# Fitting an antibody to a mixed surface on phenol hydroxylase

A surface that mixes charged and oily side chains poses a chemical problem: a binder must cover the oily parts without stranding a charge away from water. This site on phenol hydroxylase from Alteromonadales set that problem for the paired heavy and light variable domains of an antibody. Every structure and outcome described here was computed, and none was measured.

Target sequence, possibly one domain of the enzyme: MKTSYLDLDLIKRDGPFDEFKQDVSVVSVELKSGEQCHQILLMYPNEIIGMNGMSSLPFAVEEVNKVFQTKDDLSTRADMSWVFRERNSKF

Starting antibody: VH: QVQLVQSGAEVKKPGSSVKVSCEASGVSLDDLVISWVRQAPGQGLEWMGGIFPFFGIPNYAQKFQGRVTITADGLTSTVYMELSRLRSEDTAVYFCARTFSDSSSGGKGLDIWGQGTMVTVSA VL: DIQMTQSPSSLSASVGDRVTITCRASQSIDRYLNWYQQKPGKAPSLLIFSASSLKSGVPSRFSGSGSGTDFTLTISSLQPEDFATYYCQQYVVYPWTFGQGTKVEIK

Co-folded model of the target and the binder:
Amino acid sequence: MKTSYLDLDLIKRDGPFDEFKQDVSVVSVELKSGEQCHQILLMYPNEIIGMNGMSSLPFAVEEVNKVFQTKDDLSTRADMSWVFRERNSKF
Amino acid sequence: QVQLVQSGAEVKKPGSSVKVSCEASGVSLDDLVISWVRQAPGQGLEWMGGIFPFFGIPNYAQKFQGRVTITADGLTSTVYMELSRLRSEDTAVYFCARTFSDSSSGGKGLDIWGQGTMVTVSA
Amino acid sequence: DIQMTQSPSSLSASVGDRVTITCRASQSIDRYLNWYQQKPGKAPSLLIFSASSLKSGVPSRFSGSGSGTDFTLTISSLQPEDFATYYCQQYVVYPWTFGQGTKVEIK
């Protein structure tokens, strides 16, 4: 089904996150390995729905140790090209 | 200001589908997050799911997964909820509602509601 | 899913009475709790969000309190327009869930 849901306790611990549009934020993660991934599109409350330049997550959500926002994250407004799932909308 | 206007009442037979519309005015659909909530006669409120129309990403309560489809059409400023394989237990008023978000606290709630659409399912 | 249980299911009160309605969550929801008012034949109205914050335009006789699992809505002096059904609702996680409602009636 969906393997894109972060642990809600992690979101409560590390959030709230600045939202560039209602219910969506650009965030970064640090993995348990110490590796960081940036420019991740997070939808309230805990779903990763996209990532800049990627068609799927390059990590399992269970590997995530921290969620945070960099200066670049905070200044970025994600668009449709980031989104993994097909839209249920016409525009 | 922001208004949500729903389609009219429907009478349906068991096994059929219903599609309820919710037209937004006073704001771009891109700036809304919409939920669908139903209320059976004499009963409480039940959240069915929602959609973030800008990204076209729906969220469904597990109870309705596989039977409900929520879509948005930005050209007509309208969100739709379709419920399939109807049963008598699906008789209810169906509401669409906007999610309010308080930027200072992060609080969220359903602050603007459509007028409701009665769907009656009977043999 | 997080279950929300309201108490009482109904109550009778007179204009001017202090009314207290409680809501209990099946697990901690911190302060992610709303209160709604619904009059017959109408859509619900949001009264309180974040457990205790009054929505704009809501009379000050309404107040909310609580955190964790136990929450309270208080109407300090009941007015004729306050006879309605009241619902709590959690928004910490999907699906959003409502209490079963508390009907406040004229004594």

Numbering runs sequentially along each chain. Antibody residues are marked heavy or light, and all others belong to the target.

In the starting model, heavy CDR-H2 lay against a hydrophobic patch that included Val24, Ile49, Met80 and Val83. CDR-H1 and CDR-H3 met the charged loop from Glu19 to Asp23, while the light chain reached Tyr44, Pro45 and a helix bearing Leu8 and Lys12. Each round altered the best design so far and was judged against it.

## Round 1: tyrosine in place of heavy Phe52

Predicted binding was essentially unchanged, and the mutation was not kept. In CDR-H2, the phenylalanine had packed against Lys21, Gln22 and Val24. Tyrosine, with its added hydroxyl, instead hydrogen-bonded to Asp23 and touched Met43, apparently an even trade.

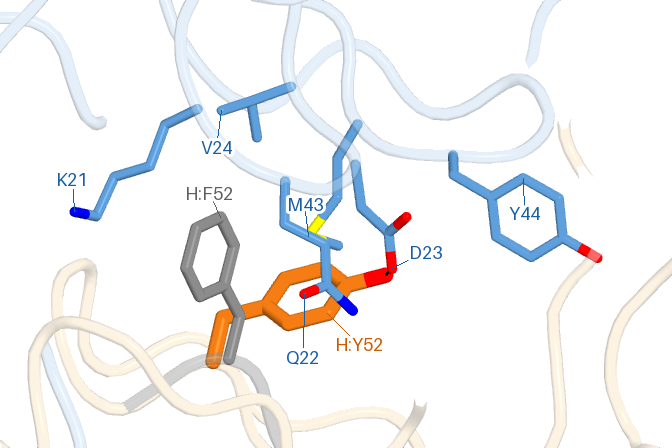
Tyrosine (orange) in place of heavy Phe52 (gray), with target residues in blue, including Gln22, Asp23 and Met43. Only one of the repeated predictions is pictured each time, with dashes for its possible hydrogen bonds; the text counts only contacts that most of the models share.

## Round 2: leucine in place of heavy Phe52, tyrosine in place of heavy Phe55, leucine in place of heavy Pro58

This variant tied in silico and was set aside. Heavy Leu52 packed only against Met43. Heavy Tyr55 kept most of the hydrophobic patch and bonded to the Ala78 backbone, while the backbone bond at heavy position 58 moved from Arg85 to Arg87. The pose shifted, suggesting that CDR-H2 had more than one workable fit.

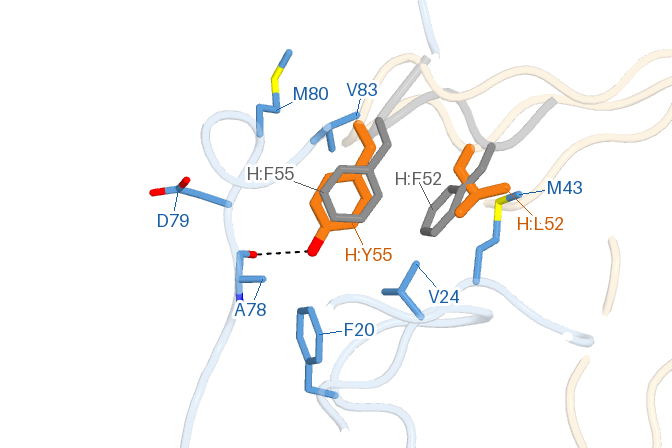
Tyrosine in place of heavy Phe55 and leucine in place of heavy Phe52, near Val24, Met43, Ala78 and Met80.

## Round 3: asparagine in place of heavy Asp31

The mutation made no real difference to predicted binding and was dropped. A salt bridge from CDR-H1 to Lys21 became a hydrogen bond, and a few contacts appeared around CDR-H2. A neutral polar partner seemed adequate for this lysine.

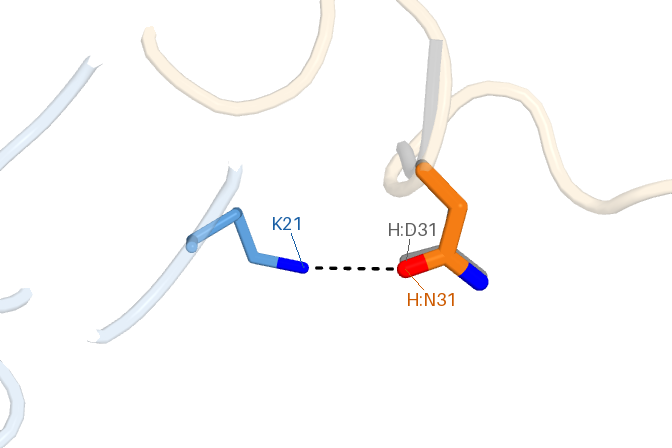
Asparagine in place of heavy Asp31, beside Lys21.

## Round 4: glycine in place of heavy Asp31, arginine in place of heavy Gly56, leucine in place of light Tyr94

The combination underperformed in silico and was discarded. Heavy Gly31 had no side chain to offer Lys21. Heavy Arg56 touched Phe91 but lost the glycine's backbone bond with Asn88, and light Leu94, in CDR-L3, kept Pro45 but released Tyr44. With the pose also displaced, no single loss could be blamed.

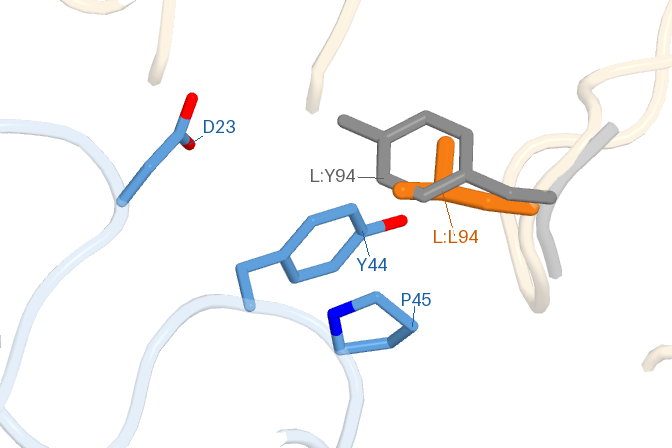
Leucine in place of light Tyr94, near Tyr44 and Pro45.

## Round 5: methionine in place of heavy Phe54, glutamate in place of heavy Asn59, asparagine in place of light Asp30

Predicted binding was weaker, so the starting design stood. Heavy Met54 still packed on Lys21 but lost a backbone bond to Arg87 as the pose moved. Light Asn30, in CDR-L1, exchanged the Lys12 salt bridge for bonds to the target backbone. Heavy Glu59 found no stable partner, and Glu47, which the asparagine had grazed, may have repelled it.

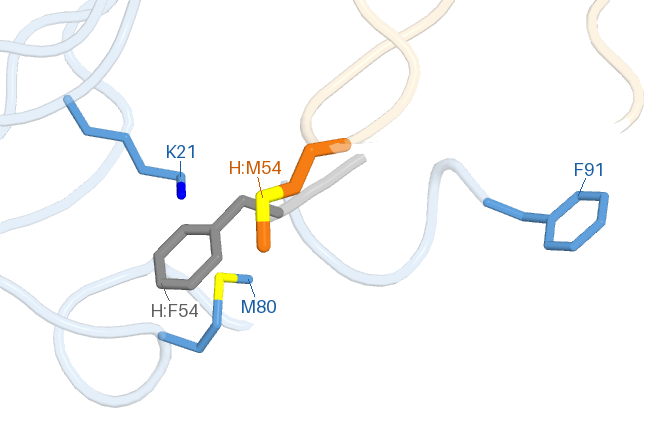
Methionine in place of heavy Phe54, with Lys21, Met80 and Phe91.

## Round 6: phenylalanine in place of heavy Pro53, threonine in place of heavy Ser101, threonine in place of heavy Lys108

This variant underperformed severely in silico and was rejected. It could not be placed reliably on the target, so its contacts were unknown. In CDR-H3, heavy Ser101 had touched Gln22, and heavy Lys108 had bridged Glu19 and Asp23, which a short, neutral threonine could not do. Losing the proline, whose backbone had bonded to Ser89, may also have unsettled CDR-H2.

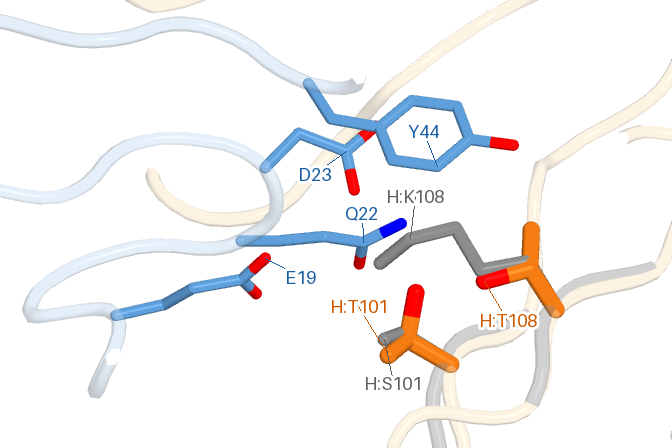
Threonines in place of heavy Lys108 and Ser101, overlaid on the earlier pose near Glu19, Gln22 and Asp23.

## Round 7: arginine in place of heavy Lys108

Predicted binding was stronger, and this became the best design so far. Arginine kept both salt bridges, to Glu19 and Asp23, and the packing on Tyr44. Its broad, flat guanidinium group may have engaged the two carboxylates more effectively. Elsewhere, heavy Phe55 gained Phe20 and Ala78 as neighbours, so part of the benefit may have been indirect.

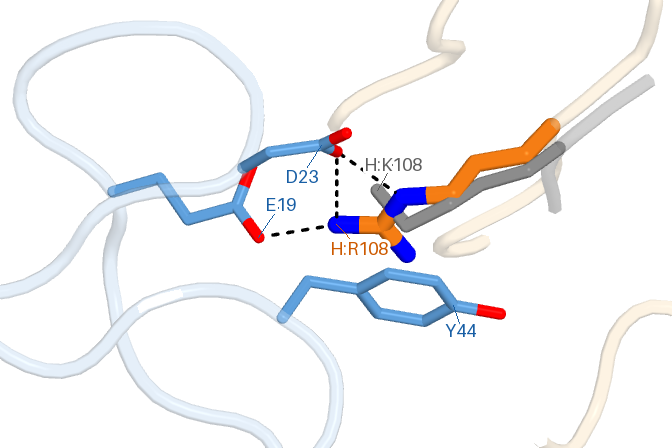
Arginine in place of heavy Lys108, with Glu19, Asp23 and Tyr44.

## Round 8: tryptophan in place of heavy Pro53, tryptophan in place of heavy Phe55, arginine in place of heavy Ser101

These mutations underperformed in silico and were not retained. Heavy Trp53 gave up the proline's backbone bond to Ser89 and made no lasting contact. Heavy Trp55 covered much the same patch as phenylalanine but lost Ile49 and a backbone bond to Arg87. Heavy Arg101 added a salt bridge to Glu19, which perhaps could not offset the strain of two bulky rings in one loop.

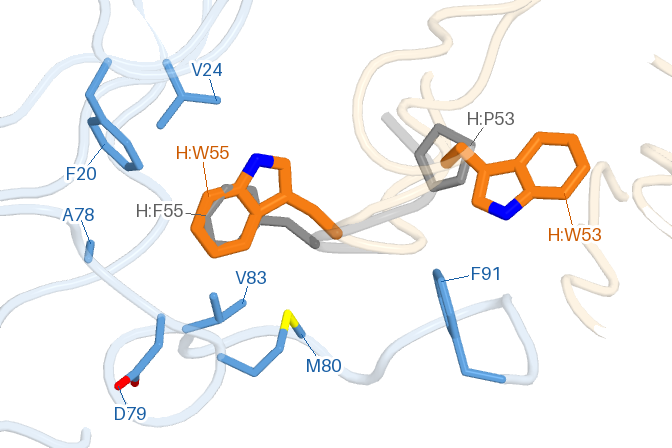
Tryptophans in place of heavy Phe55 and Pro53, with Phe20, Val24, Met80 and Val83.

## Round 9: isoleucine in place of heavy Leu29, tyrosine in place of heavy Phe52, alanine in place of heavy Pro58

The trio outperformed the best design so far in silico, and all three were carried forward. Heavy position 29 made no consistent contact before or after. Heavy Tyr52 again bonded to Asp23, while heavy Ala58 traded packing on Asn88 for a backbone bond to Arg87, and heavy Gly56 paired with the Ser89 backbone. Since tyrosine alone had been neutral in round 1, the gain may have depended on the resettled loop.

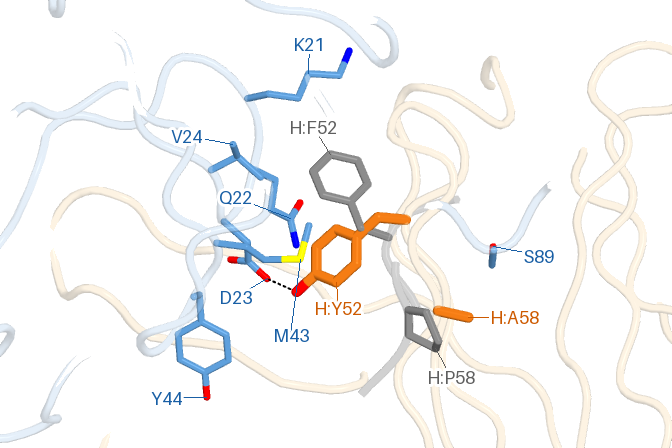
Tyrosine in place of heavy Phe52 and alanine in place of heavy Pro58, with Asp23, Met43 and Ser89.

## Round 10: leucine in place of heavy Pro53

Predicted binding weakened, and proline stayed. The proline had only brushed Lys90, and leucine only brushed Arg87 and Phe91. Yet the pose shifted, and heavy Tyr52, Phe54 and Phe55 each lost a contact. Proline restricts backbone rotation, so its likely job was to hold these aromatic neighbours in position.

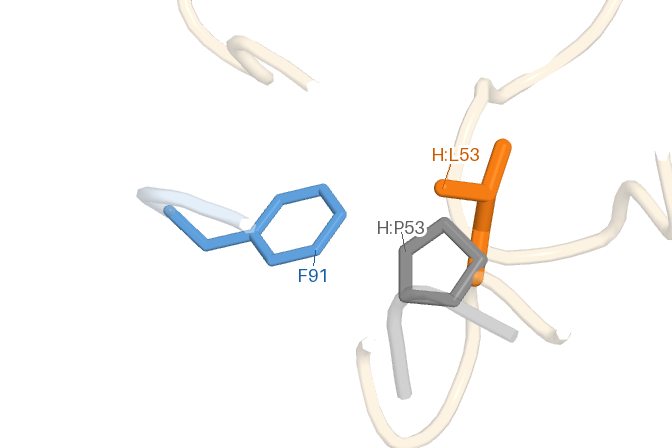
Leucine in place of heavy Pro53, near Phe91.

## Round 11: aspartate in place of heavy Thr99, histidine in place of light Asp30, phenylalanine in place of light Tyr94

Predicted binding was much weaker, and none was kept. Heavy Asp99, in CDR-H3, preserved the backbone bond to Gln22 but brought negative charge toward an already acidic loop. Light His30 reduced the Lys12 salt bridge to a hydrogen bond and packing. Light Phe94 lost Tyr44, as did the hydrogen bond from light Trp96, hinting that the missing hydroxyl mattered.

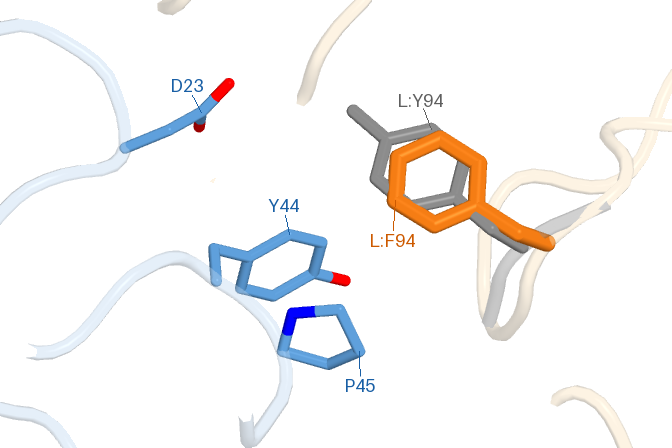
Phenylalanine in place of light Tyr94, near Tyr44 and Pro45.

## Round 12: histidine in place of light Tyr94

This single mutation underperformed by a wide margin in silico and was discarded. Tyrosine had packed against Tyr44 and Pro45, whereas the smaller, more polar histidine held neither. Light Trp96 again lost its bond to Tyr44, and two CDR-H2 contacts disappeared. The tyrosine therefore appeared to steady the wider interface.

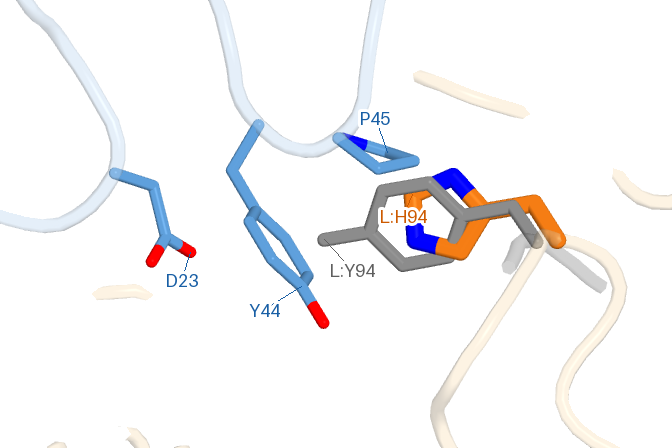
Histidine in place of light Tyr94, with Asp23, Tyr44 and Pro45.

## Round 13: valine in place of heavy Pro53, tyrosine in place of heavy Phe55, glycine in place of heavy Ala58

The set was rejected, with far weaker predicted binding. Heavy Val53 made no steady contact, heavy Tyr55 slid from Phe20, Lys21 and Asp79 toward Leu41 and Met80, and heavy Gly58 lost the Arg87 bond. Tyrosine had been tolerated here in round 2, so removing proline while adding flexible glycine was the likelier cause.

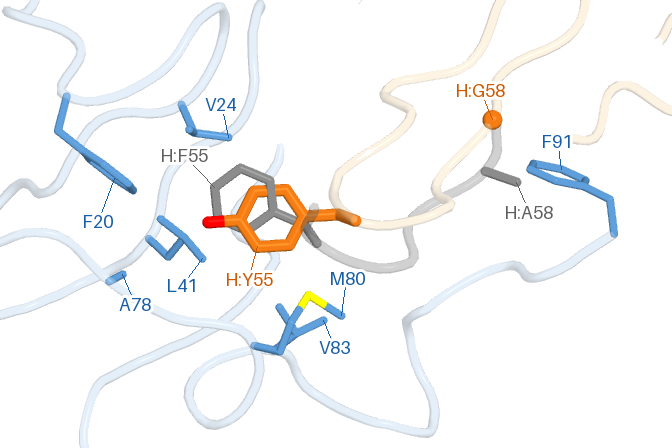
Tyrosine in place of heavy Phe55 and glycine in place of heavy Ala58, with Val24, Leu41, Met80 and Val83.

## Round 14: isoleucine in place of heavy Val33, histidine in place of heavy Thr99, glutamate in place of light Val92

Together these outperformed the best design so far in silico and were adopted. In CDR-L3, valine had scarcely reached the target, but light Glu92 packed on Leu8 and gave Lys12 a second salt bridge. Heavy Ile33 extended CDR-H1 packing from Gln22 to Asp23, heavy His99 kept the Gln22 bond, and heavy Tyr52 switched its hydrogen bond to the Gln22 backbone. The new charge pair was a plausible contributor, though it was not tested alone.

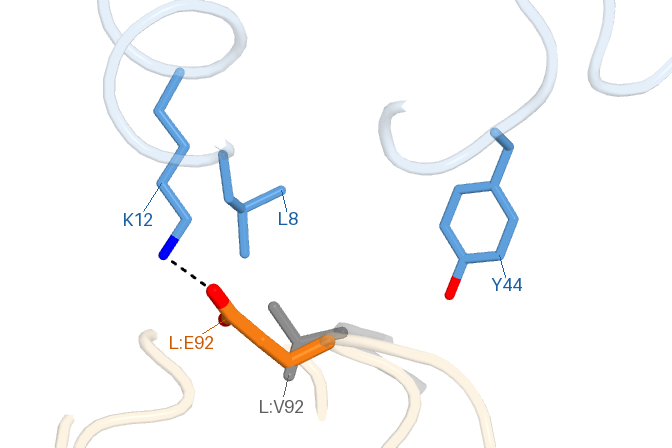
Glutamate in place of light Val92, with Leu8 and Lys12.

## Round 15: asparagine in place of heavy Asp31, tyrosine in place of heavy His99, histidine in place of light Tyr94

Weaker predicted binding ruled this variant out. Heavy Asn31 again turned the Lys21 salt bridge into a hydrogen bond, and heavy Tyr99 added a bond and packing at Asp23. Light His94 once more let go of Tyr44 and Pro45, and round 12 made it the leading suspect.

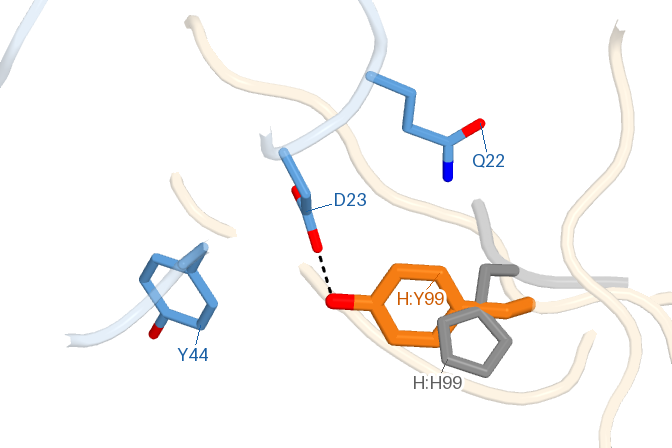
Tyrosine in place of heavy His99, near Gln22 and Asp23.

## Round 16: asparagine in place of heavy Tyr52, leucine in place of heavy His99, aspartate in place of light Glu92

The variant underperformed heavily in silico and was dropped. Heavy Asn52 hardly reached Gln22 and Val24, where the ring had packed, and heavy Gly56 lost its bonds to Ser89. Heavy Leu99 retained the Gln22 backbone bond, while the shorter light Asp92 kept Lys12 but lost Leu8. The polar links at those two positions survived, which pointed to lost packing as a likely cost.

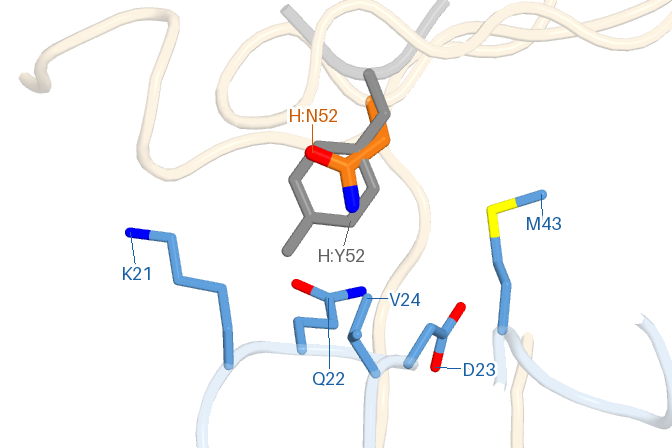
Asparagine in place of heavy Tyr52, near Gln22 and Val24.

## Round 17: lysine in place of heavy Arg108, asparagine in place of light Glu92, glycine in place of light Val93

Predicted binding held level, and the mutations were not adopted. Heavy Lys108 reproduced the arginine's contacts, light Asn92 kept only a hydrogen bond to Lys12, and light position 93 remained marginal. Light Tyr32 gained packing on Lys12, but the contacts did not fully explain why undoing round 7 and removing a salt bridge cost nothing overall.

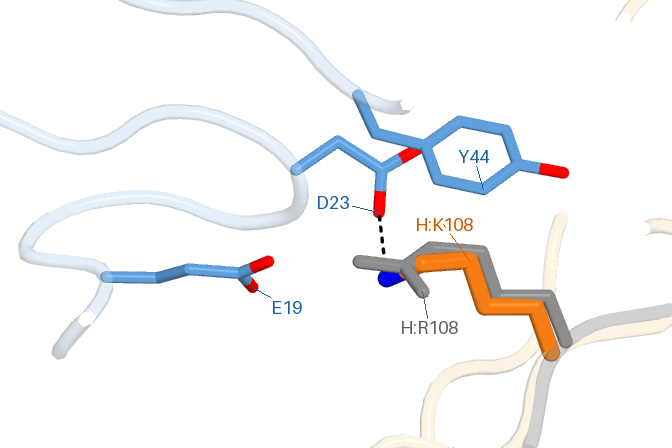
Lysine in place of heavy Arg108, with Glu19, Asp23 and Tyr44.

## What the target wanted

The best design came from round 14. It had a confidently modelled interface and far stronger predicted binding than the start, and carried heavy Ile29, Ile33, Tyr52, Ala58, His99 and Arg108 with light Glu92.

Final antibody: VH: QVQLVQSGAEVKKPGSSVKVSCEASGVSIDDLIISWVRQAPGQGLEWMGGIYPFFGIANYAQKFQGRVTITADGLTSTVYMELSRLRSEDTAVYFCARHFSDSSSGGRGLDIWGQGTMVTVSA VL: DIQMTQSPSSLSASVGDRVTITCRASQSIDRYLNWYQQKPGKAPSLLIFSASSLKSGVPSRFSGSGSGTDFTLTISSLQPEDFATYYCQQYEVYPWTFGQGTKVEIK

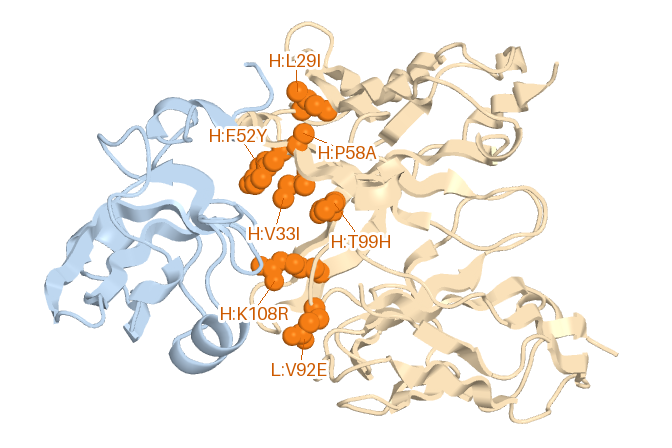
The final complex, with the target pale blue, the antibody pale orange and the changed side chains as orange spheres.

The predictions favored tyrosine at light position 94, supported by light Trp96, against Tyr44 and Pro45. In CDR-H2, they favored aromatic rings at heavy positions 52, 54 and 55, with heavy Phe55 and Ile57 covering the hydrophobic patch. Heavy Pro53 seemed to shape that loop, while heavy Gly56 and Ala58 supplied backbone bonds.

Among the polar contacts, the models preferred a long, positive side chain at heavy position 108 for Glu19 and Asp23, with arginine ahead in the only direct comparison. Acids at heavy position 31 and light positions 30 and 92 complemented Lys21 and Lys12, although asparagine was tolerated at heavy 31 and, in combination, at light 92.

The changes to avoid were replacing light Tyr94 or heavy Pro53, which lowered predicted binding in every variant that did so. On the less certain evidence of combined mutations, the predictions also disfavored a small polar residue at heavy position 52, an acid at heavy 99 and loss of the charge at heavy 108.